Engineer: The surface in question lies on a c-type cytochrome from Neisseria, one of the haem-carrying proteins that shuttle electrons. The binder, a nanobody, covers a patch made of a short piece of helix and the loops beside it, mostly small or greasy side chains with few charges. Here are the two chains, each numbered sequentially from its first residue.
Target: MPLTAEEEAKVKAGPSKASNKEDQIKLGKAVYNANCMACHGAEGKGVEGAFPPLANSDYLKADPKRGIHAILKGLSGKITVNGKEYNSVMPAVALNDEDTANVLTYILNSFNNGGGQIHAADVAKERGK
Starting nanobody: QVQLVETGGGLVQPGGSLKLSCAASGSDFRIFYSGWYRQAPGKQRELVATMFGDRPIISEDSVKGRFTISRDNAKNTVYLQMNSLKPEDTAVYYCNAVENSKPGELYWGQGTQVTVSS

Co-folded model of the target and the binder:
Amino acid sequence: MPLTAEEEAKVKAGPSKASNKEDQIKLGKAVYNANCMACHGAEGKGVEGAFPPLANSDYLKADPKRGIHAILKGLSGKITVNGKEYNSVMPAVALNDEDTANVLTYILNSFNNGGGQIHAADVAKERGK
Amino acid sequence: QVQLVETGGGLVQPGGSLKLSCAASGSDFRIFYSGWYRQAPGKQRELVATMFGDRPIISEDSVKGRFTISRDNAKNTVYLQMNSLKPEDTAVYYCNAVENSKPGELYWGQGTQVTVSS
């Protein structure tokens, strides 16, 4: 969905707009639909045995930085999500820091994950490690 | 309904090559994610390679440098090029795929046998 002029101006304002969770959720939904939805589903339910759920995810709730690391570095090896094991590979997703922050903020607030906000600076810090 | 069909398997001598194809049927199917898996007798199915969008990834260390995954969007087909084949590569090879118009649905092929033997 295209942004209104007000929403576009808020996105372009830089660091101060990084605290605007509502704008991040709107932008993050577009990022989710383009990059995540095919595998994880429109409601974040994943595919049992193949792609873990992002909705009501004990894995993400325990440490939202896991979402940053999954996007930046990919995820491989065995993990347990909501009591089920997944041993698949999620490749790194080529998103910039802003899009990464927006999509993770969307996921945290849209799939019964208890809320939260990820800023582009948080992503930049993890990318530099 | 989408169907995936693997082709290109067969018997080959050690050191030989095969190119597997995973073709998707259906007029509106557009691959977003696809993977090649293999299952040797008595073993668990294992991920070999992934095509994520246009990004190829080799997941199995023992095949790095020998296997290449690629795609042809016009033919709606994903390929696994297997070079320098070894007896331990003997397995049934399966492809799977996810497509953008059916989010959260994963489709599997029926598999193609690869046998590496002298």
């Amino acid at each position: 969905m295209p942004l209104t002029a007000e929403e576009e101006a808020k996105v372009k304002a830089g660091p101060s707009k990084a605290s605007n969770k509502e704008d991040q959720i709107k932008l993050g939904k577009a990022v989710y639909n383009a990059n995540c939805m095919a595998c994880h589903g429109a409601e974040g339910k994943g595919v049992e045995g193949a792609f873990p759920p992002l909705a009501n995810s004990d894995y993400l709730k325990a440490d939202p930085k896991r979402g940053i690391h999954a996007i930046l570095k990919g995820l491989s090896g065995k993990i347990t999500v909501n009591g089920k094991e997944y041993n698949s590979v999620m490749p790194a997703v080529a998103l910039n820091d802003e899009d990464t922050a927006n999509v993770l903020t969307y996921i945290l607030n849209s799939f019964n994950n208890g809320g939260g906000q990820i800023h582009a600076a948080d992503v930049a810090k993890e990318r530099g490690k | 309904q989408v169907q995936l069909v693997e082709t290109g398997g067969g018997l080959v001598q050690p050191g030989g090559s095969l190119k597997l194809s995973c073709a998707a049927s259906g007029s509106d199917f557009r691959i977003f994610y696809s993977g090649w898996y293999r299952q040797a007798p008595g073993k668990q199915r294992e991920l070999v390679a992934t095509m994520f969008g246009d990004r190829p990834i080799i997941s199995e260390d023992s095949v790095k440098g020998r296997f290449t995954i690629s795609r042809d969007n016009a033919k709606n087909t994903v390929y696994l090029q297997m070079n320098s084949l070894k007896p331990e590569d003997t397995a049934v090879y399966y492809c799977n795929a996810v497509e953008n118009s059916k989010p959260g649905e994963l489709y599997w092929g029926q598999g193609t046998q690869v046998t590496v033997s002298s």
How does the starting nanobody sit on that patch?

Analyst: Mostly through greasy contacts. In CDR1, Phe32 lies against the target's Ala38 and Cys39, and Tyr33 against its Cys39 and Phe51. From CDR2, Phe52 and Ile57 both rest on the target's Pro91, while the Arg55 side chain hydrogen-bonds to the backbone of its Ala92. In CDR3, Val98 touches the target's Ala38 and Phe51, Pro103 its Met37, and Leu106 its Val47 and Phe51; Gly104 pairs backbone to backbone with Ala38. Framework Leu47 meets the target's Val89. All these structures are computed, and whether a change helps or hurts binding is likewise a prediction that no experiment has checked.

Engineer: The first variant makes two replacements in CDR1, F32G and Y33N. That swaps the rings facing the target's Ala38, Cys39 and Phe51 for a bare glycine and a small polar side chain. What happens?

Analyst: Computed binding goes down, so the template stays as it is. The model gives no reliable placement for the new residues. Losing two aromatic side chains from a greasy patch probably costs contact area, though the pair can't be separated.

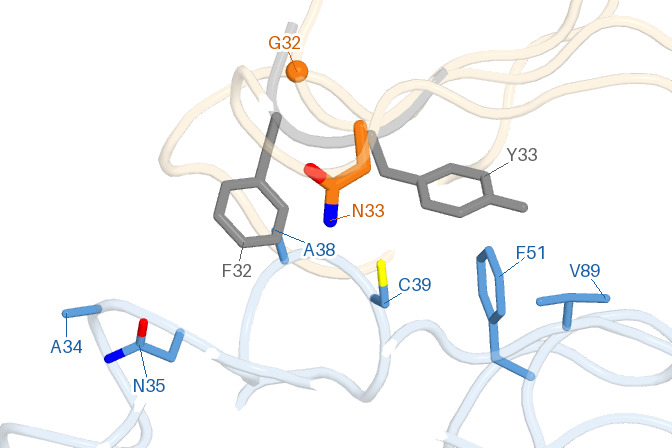
Close-up of F32G and Y33N, the variant laid onto the earlier design's pose, with old side chains gray, new ones orange and target residues such as Ala38, Cys39 and Phe51 blue. In every panel, a dashed line is a polar contact in that particular model; the description keeps to bonds found in a majority of the models.

Engineer: Next, S59Q and L106V together. Ser59, in CDR2, only grazes the target's Val89; Leu106, in CDR3, rests on its Val47 and Phe51.

Analyst: The template survives again, because computed binding goes down. Neither new residue is placed dependably. Valine is smaller than leucine and may fill the space by Val47 and Phe51 less well, but the longer, polar Gln59 could equally be responsible.

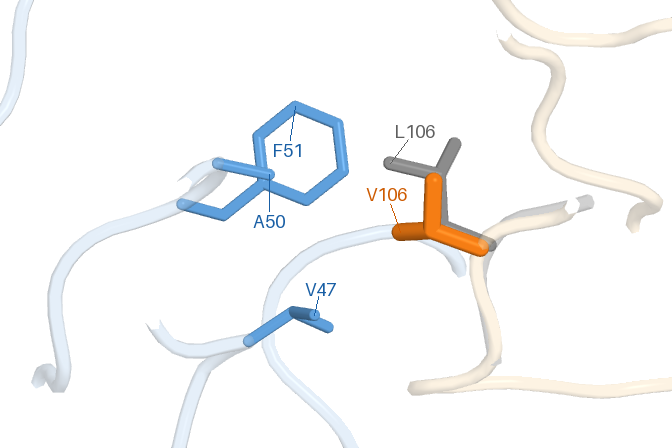
Close-up of L106V, with the target's Val47, Ala50 and Phe51 drawn.

Engineer: Then a single replacement, V98I. Val98 is the CDR3 residue touching the target's Ala38 and Phe51, and isoleucine is one carbon larger.

Analyst: That small addition sends computed binding down, and Val98 is kept. The predicted position of Ile98 is too uncertain to read contacts from; perhaps there is little room for extra bulk.

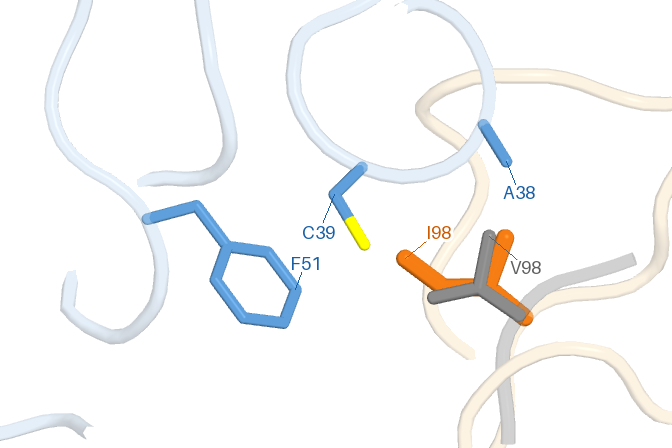
Close-up of V98I, with the target's Ala38, Cys39 and Phe51 drawn.

Engineer: Next door in CDR3, E99F trades a negative charge for an aromatic ring. Glu99 has only a marginal touch on the target's Ala38.

Analyst: Here computed binding goes up, and the variant becomes the new template. Yet Phe99 makes no lasting contact with the target, so the contacts don't explain the gain.

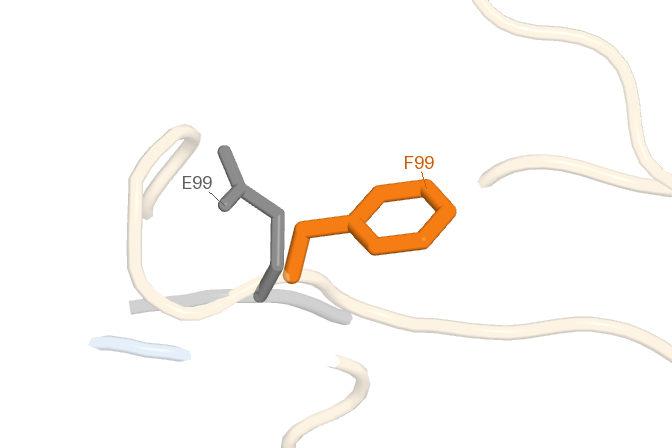
Close-up of E99F, where no target residue is close enough to be drawn.

Engineer: With Phe99 in place, F52V shortens a CDR2 side chain. Phe52 lies on the target's Pro91.

Analyst: Computed binding goes down sharply, and the template keeps Phe52. Val52 has no trustworthy position in the model. Valine lacks the ring and much of the bulk, which likely leaves Pro91 less well covered.

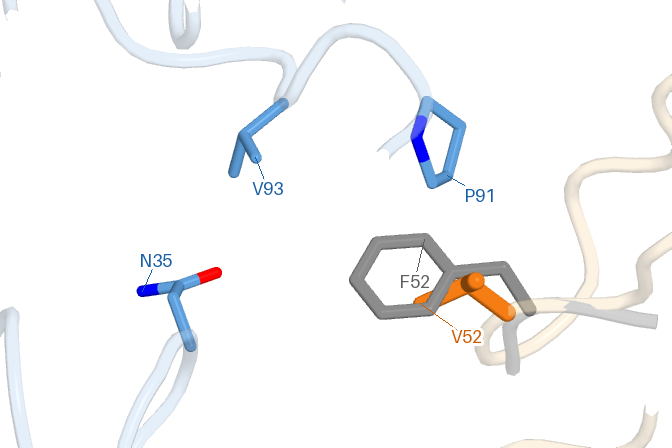
Close-up of F52V, with the target's Asn35, Pro91 and Val93 drawn.

Engineer: P103L is another single replacement, in CDR3, where Pro103 rests on the target's Met37. Both side chains are greasy, but proline is the more rigid.

Analyst: The drop in computed binding is large, so Pro103 remains. Where Leu103 would sit is unclear. Since greasiness is retained, the loss of proline's stiffness in the loop is a plausible cause.

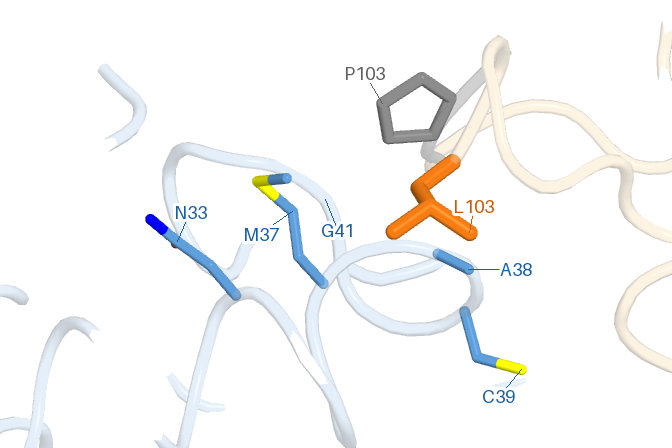
Close-up of P103L, the variant laid onto the earlier design's pose, with the target's Met37, Ala38 and Cys39 among the residues drawn.

Engineer: Now two replacements of glycine, G53R in CDR2 and G104M in CDR3. Gly53 has no stable contact, while Gly104 holds its backbone pairing with the target's Ala38.

Analyst: Computed binding goes up by a wide margin, and this variant is the new template. The nanobody shifts on the surface. Met104 now covers the target's Val47 and Phe51, whereas Arg53 merely brushes Ala38 and Cys39. Phe32 gains Phe51, and Tyr33 leaves Cys39 for Ser88, its side chain hydrogen-bonding to the backbone of Val89. In exchange, Leu47 loses Val89 and Arg55 its bond to Ala92. Met104's new greasy contact may be a large part of the gain, but the two replacements aren't tested apart.

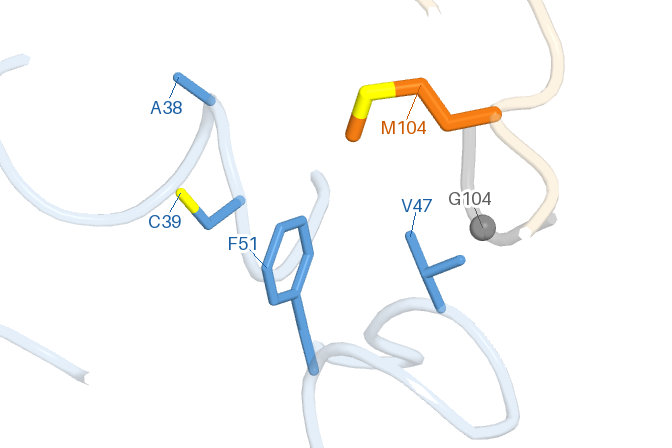
Close-up of G104M, the old binder laid onto the new pose, with the target's Ala38, Cys39, Val47 and Phe51 drawn.

Engineer: On this shifted template, T50L changes a CDR2 residue that sits against the target's Val89. Leucine is larger and has no hydroxyl.

Analyst: Computed binding goes down by a large amount, and Thr50 stays. Leu50 still meets Val89, but the losses are nearby: Tyr33's hydrogen bond to the Val89 backbone and Val98's contact with Phe51. The extra bulk probably disturbs those neighbors.

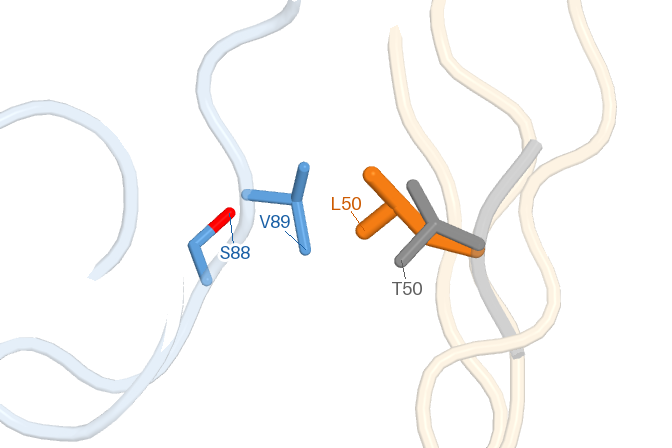
Close-up of T50L, with the target's Ser88 and Val89 drawn.

Engineer: F32I and V98A come as a pair. Phe32 now covers the target's Ala38, Cys39 and Phe51, and Val98 touches Phe51 too.

Analyst: The pair takes computed binding far down and is not carried forward. The model can't settle either new side chain. Both are smaller than what they replace, so Phe51 is probably less well covered, with the blame shared or unknown.

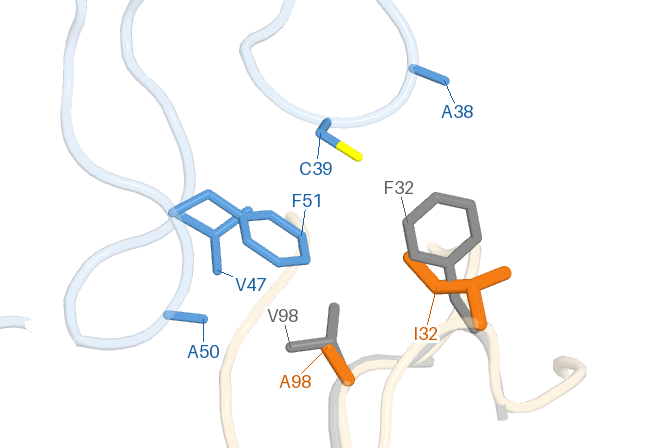
Close-up of F32I and V98A, the variant laid onto the earlier design's pose, with the target's Ala38, Cys39 and Phe51 among the residues drawn.

Engineer: Back to position 52, this time with F52R. On the template, Phe52 lies against the target's Cys39 and Pro91; arginine is long and positively charged.

Analyst: A steep fall in computed binding leaves Phe52 in place. The nanobody adopts a different placement, in which Arg52 reaches the target's Val89 and Pro91 but no longer Cys39. A charged chain is likely a poor stand-in for an aromatic ring on this greasy ground.

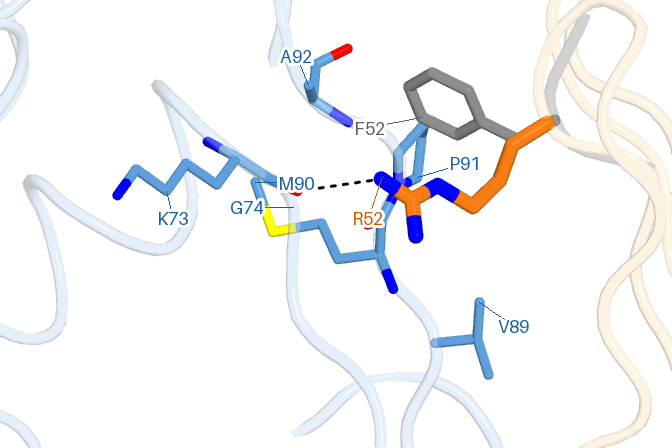
Close-up of F52R, the old binder laid onto the new pose, with the target's Val89, Met90 and Pro91 among the residues drawn.

Engineer: D54E, also in CDR2, keeps the negative charge and lengthens the side chain by one carbon. Asp54 has no stable contact with the target.

Analyst: Computed binding goes up, and Glu54 joins the template. It has no stable contact either, so nothing at the interface accounts for the improvement.

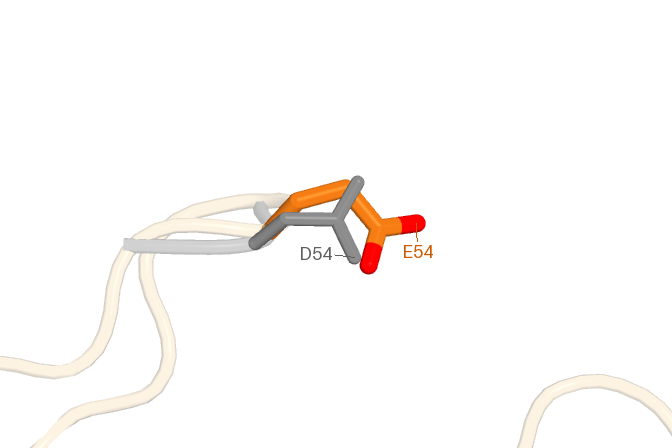
Close-up of D54E, where no target residue is close enough to be drawn.

Engineer: F32L and L106I are next. Phe32 covers the target's Ala38, Cys39 and Phe51, and Leu106 now lies against its Gly49 and Ala50.

Analyst: Computed binding goes down heavily, and the template is unchanged. Leu32 holds on to Phe51 but gives up Ala38 and Cys39, while Ile106 keeps both of its contacts. That makes the missing ring at position 32 the likelier cause, though not a proven one.

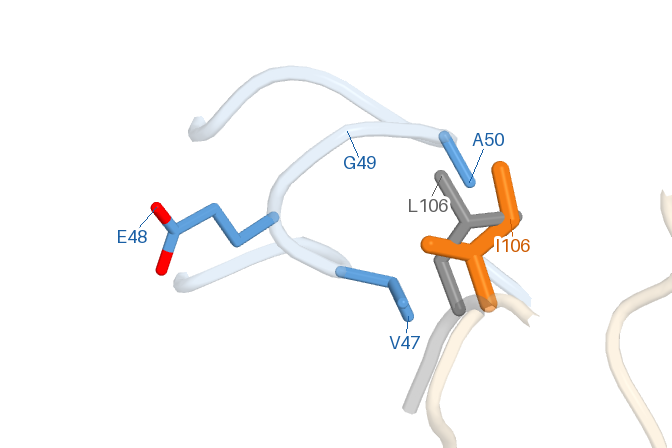
Close-up of L106I, with the target's Val47, Glu48, Gly49 and Ala50 drawn.

Engineer: T50L returns, now beside Glu54. Thr50 still rests on the target's Val89.

Analyst: The change of template doesn't rescue it: computed binding again goes down by a large amount. Leu50 keeps Val89, but the nanobody shifts. Tyr33 loses Ser88 and its hydrogen bond to the Val89 backbone, and Tyr37 loses its side-chain bond to the backbone of Asn87. As before, leucine's bulk is the probable culprit.

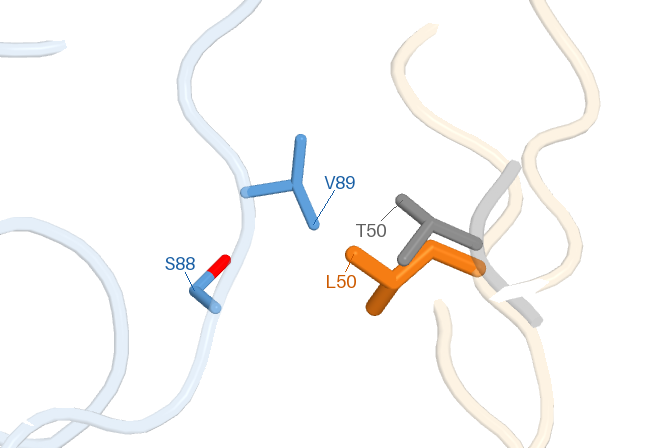
Close-up of T50L on the template carrying Glu54, with the target's Ser88 and Val89 drawn.

Engineer: I57T puts a smaller, more polar side chain in CDR2. Ile57 now sits on the target's Val89.

Analyst: Computed binding drops a long way, so Ile57 is retained. Thr57 can't be located with any certainty. Threonine offers less greasy surface to Val89, which may be enough to explain the loss.

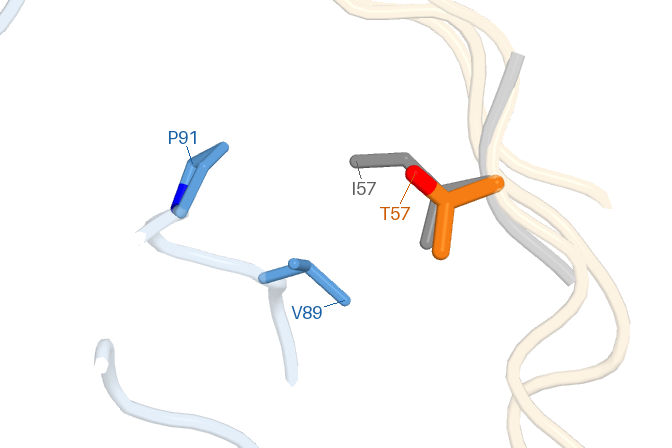
Close-up of I57T, the variant laid onto the earlier design's pose, with the target's Val89 and Pro91 drawn.

Engineer: F32V and T50I combine two positions already discussed. Phe32 covers the target's Ala38, Cys39 and Phe51; Thr50 meets Val89.

Analyst: Together they push computed binding far down, and neither is kept. The nanobody ends up placed differently: Val32 has no lasting contact, and Ile50 turns up against Val47 and Phe51 instead of Val89. Valine is probably too small to replace the ring, but Ile50 may contribute as well.

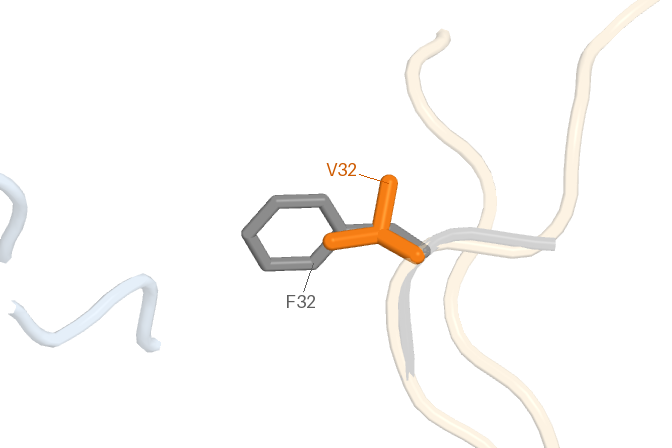
Close-up of F32V, the old binder laid onto the new pose, where no target residue is close enough to be drawn.

Engineer: M104L tests the CDR3 methionine alone. Met104 now touches the target's Cys39 and Val47.

Analyst: Computed binding goes down, and methionine stays. Leu104 keeps Val47 but loses Cys39, perhaps because its side chain is shorter.

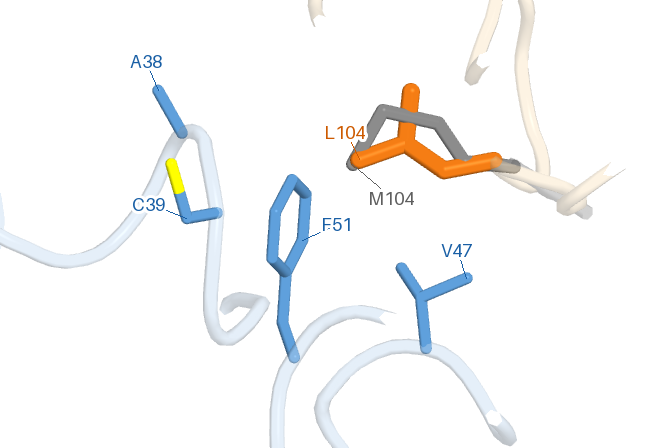
Close-up of M104L, with the target's Ala38, Cys39, Val47 and Phe51 drawn.

Engineer: And M104F, with a bulky ring in place of the same methionine and its contacts to Cys39 and Val47?

Analyst: That one takes computed binding down severely, so Met104 holds its place. Phe104 touches Ala38 and Val47 rather than Cys39 and Val47, and Tyr33 loses Ser88. A stiff ring probably fits here less easily than methionine's flexible chain.

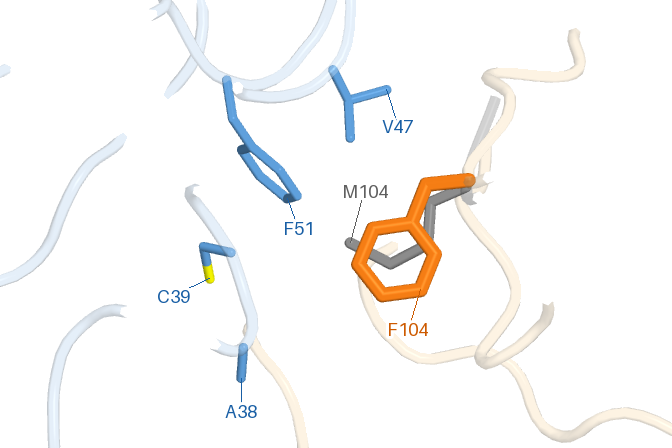
Close-up of M104F, with the target's Ala38, Cys39, Val47 and Phe51 drawn.

Engineer: I57R and L106R bring in two positive charges. Ile57 rests on the target's Val89, and Leu106 on its Gly49 and Ala50.

Analyst: Computed binding falls steeply, and the template stands. Neither arginine has a dependable position. Charged side chains are probably unwelcome beside such nonpolar neighbors, though the two effects can't be split.

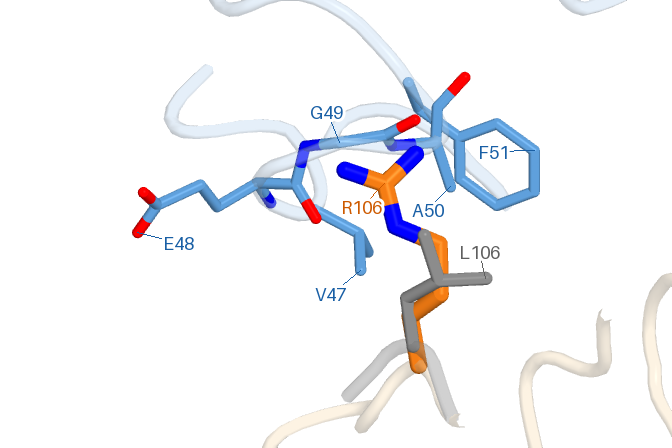
Close-up of L106R, the variant laid onto the earlier design's pose, with the target's Val47, Gly49, Ala50 and Phe51 among the residues drawn.

Engineer: Which design is the overall best, then?

Analyst: The template with G53R, D54E, E99F and G104M, whose computed binding is well above the starting design's.
Final nanobody: QVQLVETGGGLVQPGGSLKLSCAASGSDFRIFYSGWYRQAPGKQRELVATMFRERPIISEDSVKGRFTISRDNAKNTVYLQMNSLKPEDTAVYYCNAVFNSKPMELYWGQGTQVTVSS

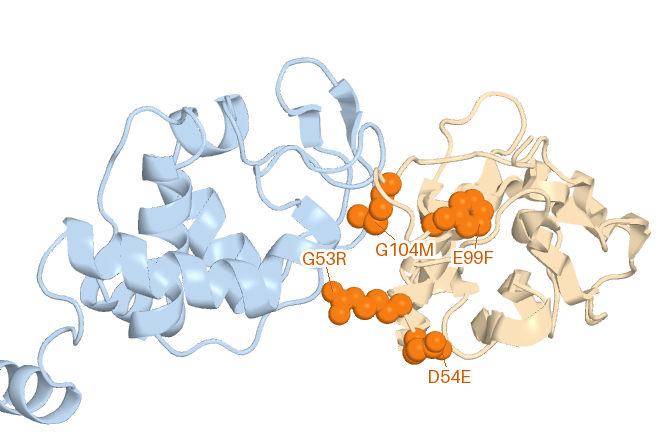
The whole final complex, with the target pale blue, the binder pale orange, and the side chains that differ from the start shown as orange spheres.

Engineer: What does this target want from a binder?

Analyst: The predictions favor a greasy, closely fitted surface. Position 52 wants an aromatic ring over the target's Cys39 and Pro91; valine and arginine both fail there in the model. Phenylalanine is also favored at 32, against Ala38, Cys39 and Phe51, although every replacement there came with another. Tyr33 appears useful for both its ring and its hydrogen bond to the Val89 backbone, but its one replacement was also paired.

Size matters as much as greasiness. Thr50 suits Val89 better than leucine does, on two templates. Val98 is preferred to isoleucine, and Met104 to leucine or phenylalanine. Ile57 beats threonine on Val89, and Pro103 beats leucine near Met37. Leu106 looks best kept, with less certainty, since its replacements were always paired.

So the predictions advise against shrinking the aromatic residues, adding bulk at 50 or 98, or placing charge at 52; charge at 57 and 106 looks unwise too, on paired evidence. Phe99 and Glu54 are favored without a contact to explain why, and Arg53's share of the gain it brought with Met104 remains unknown. Those three are observations to test, not rules to copy.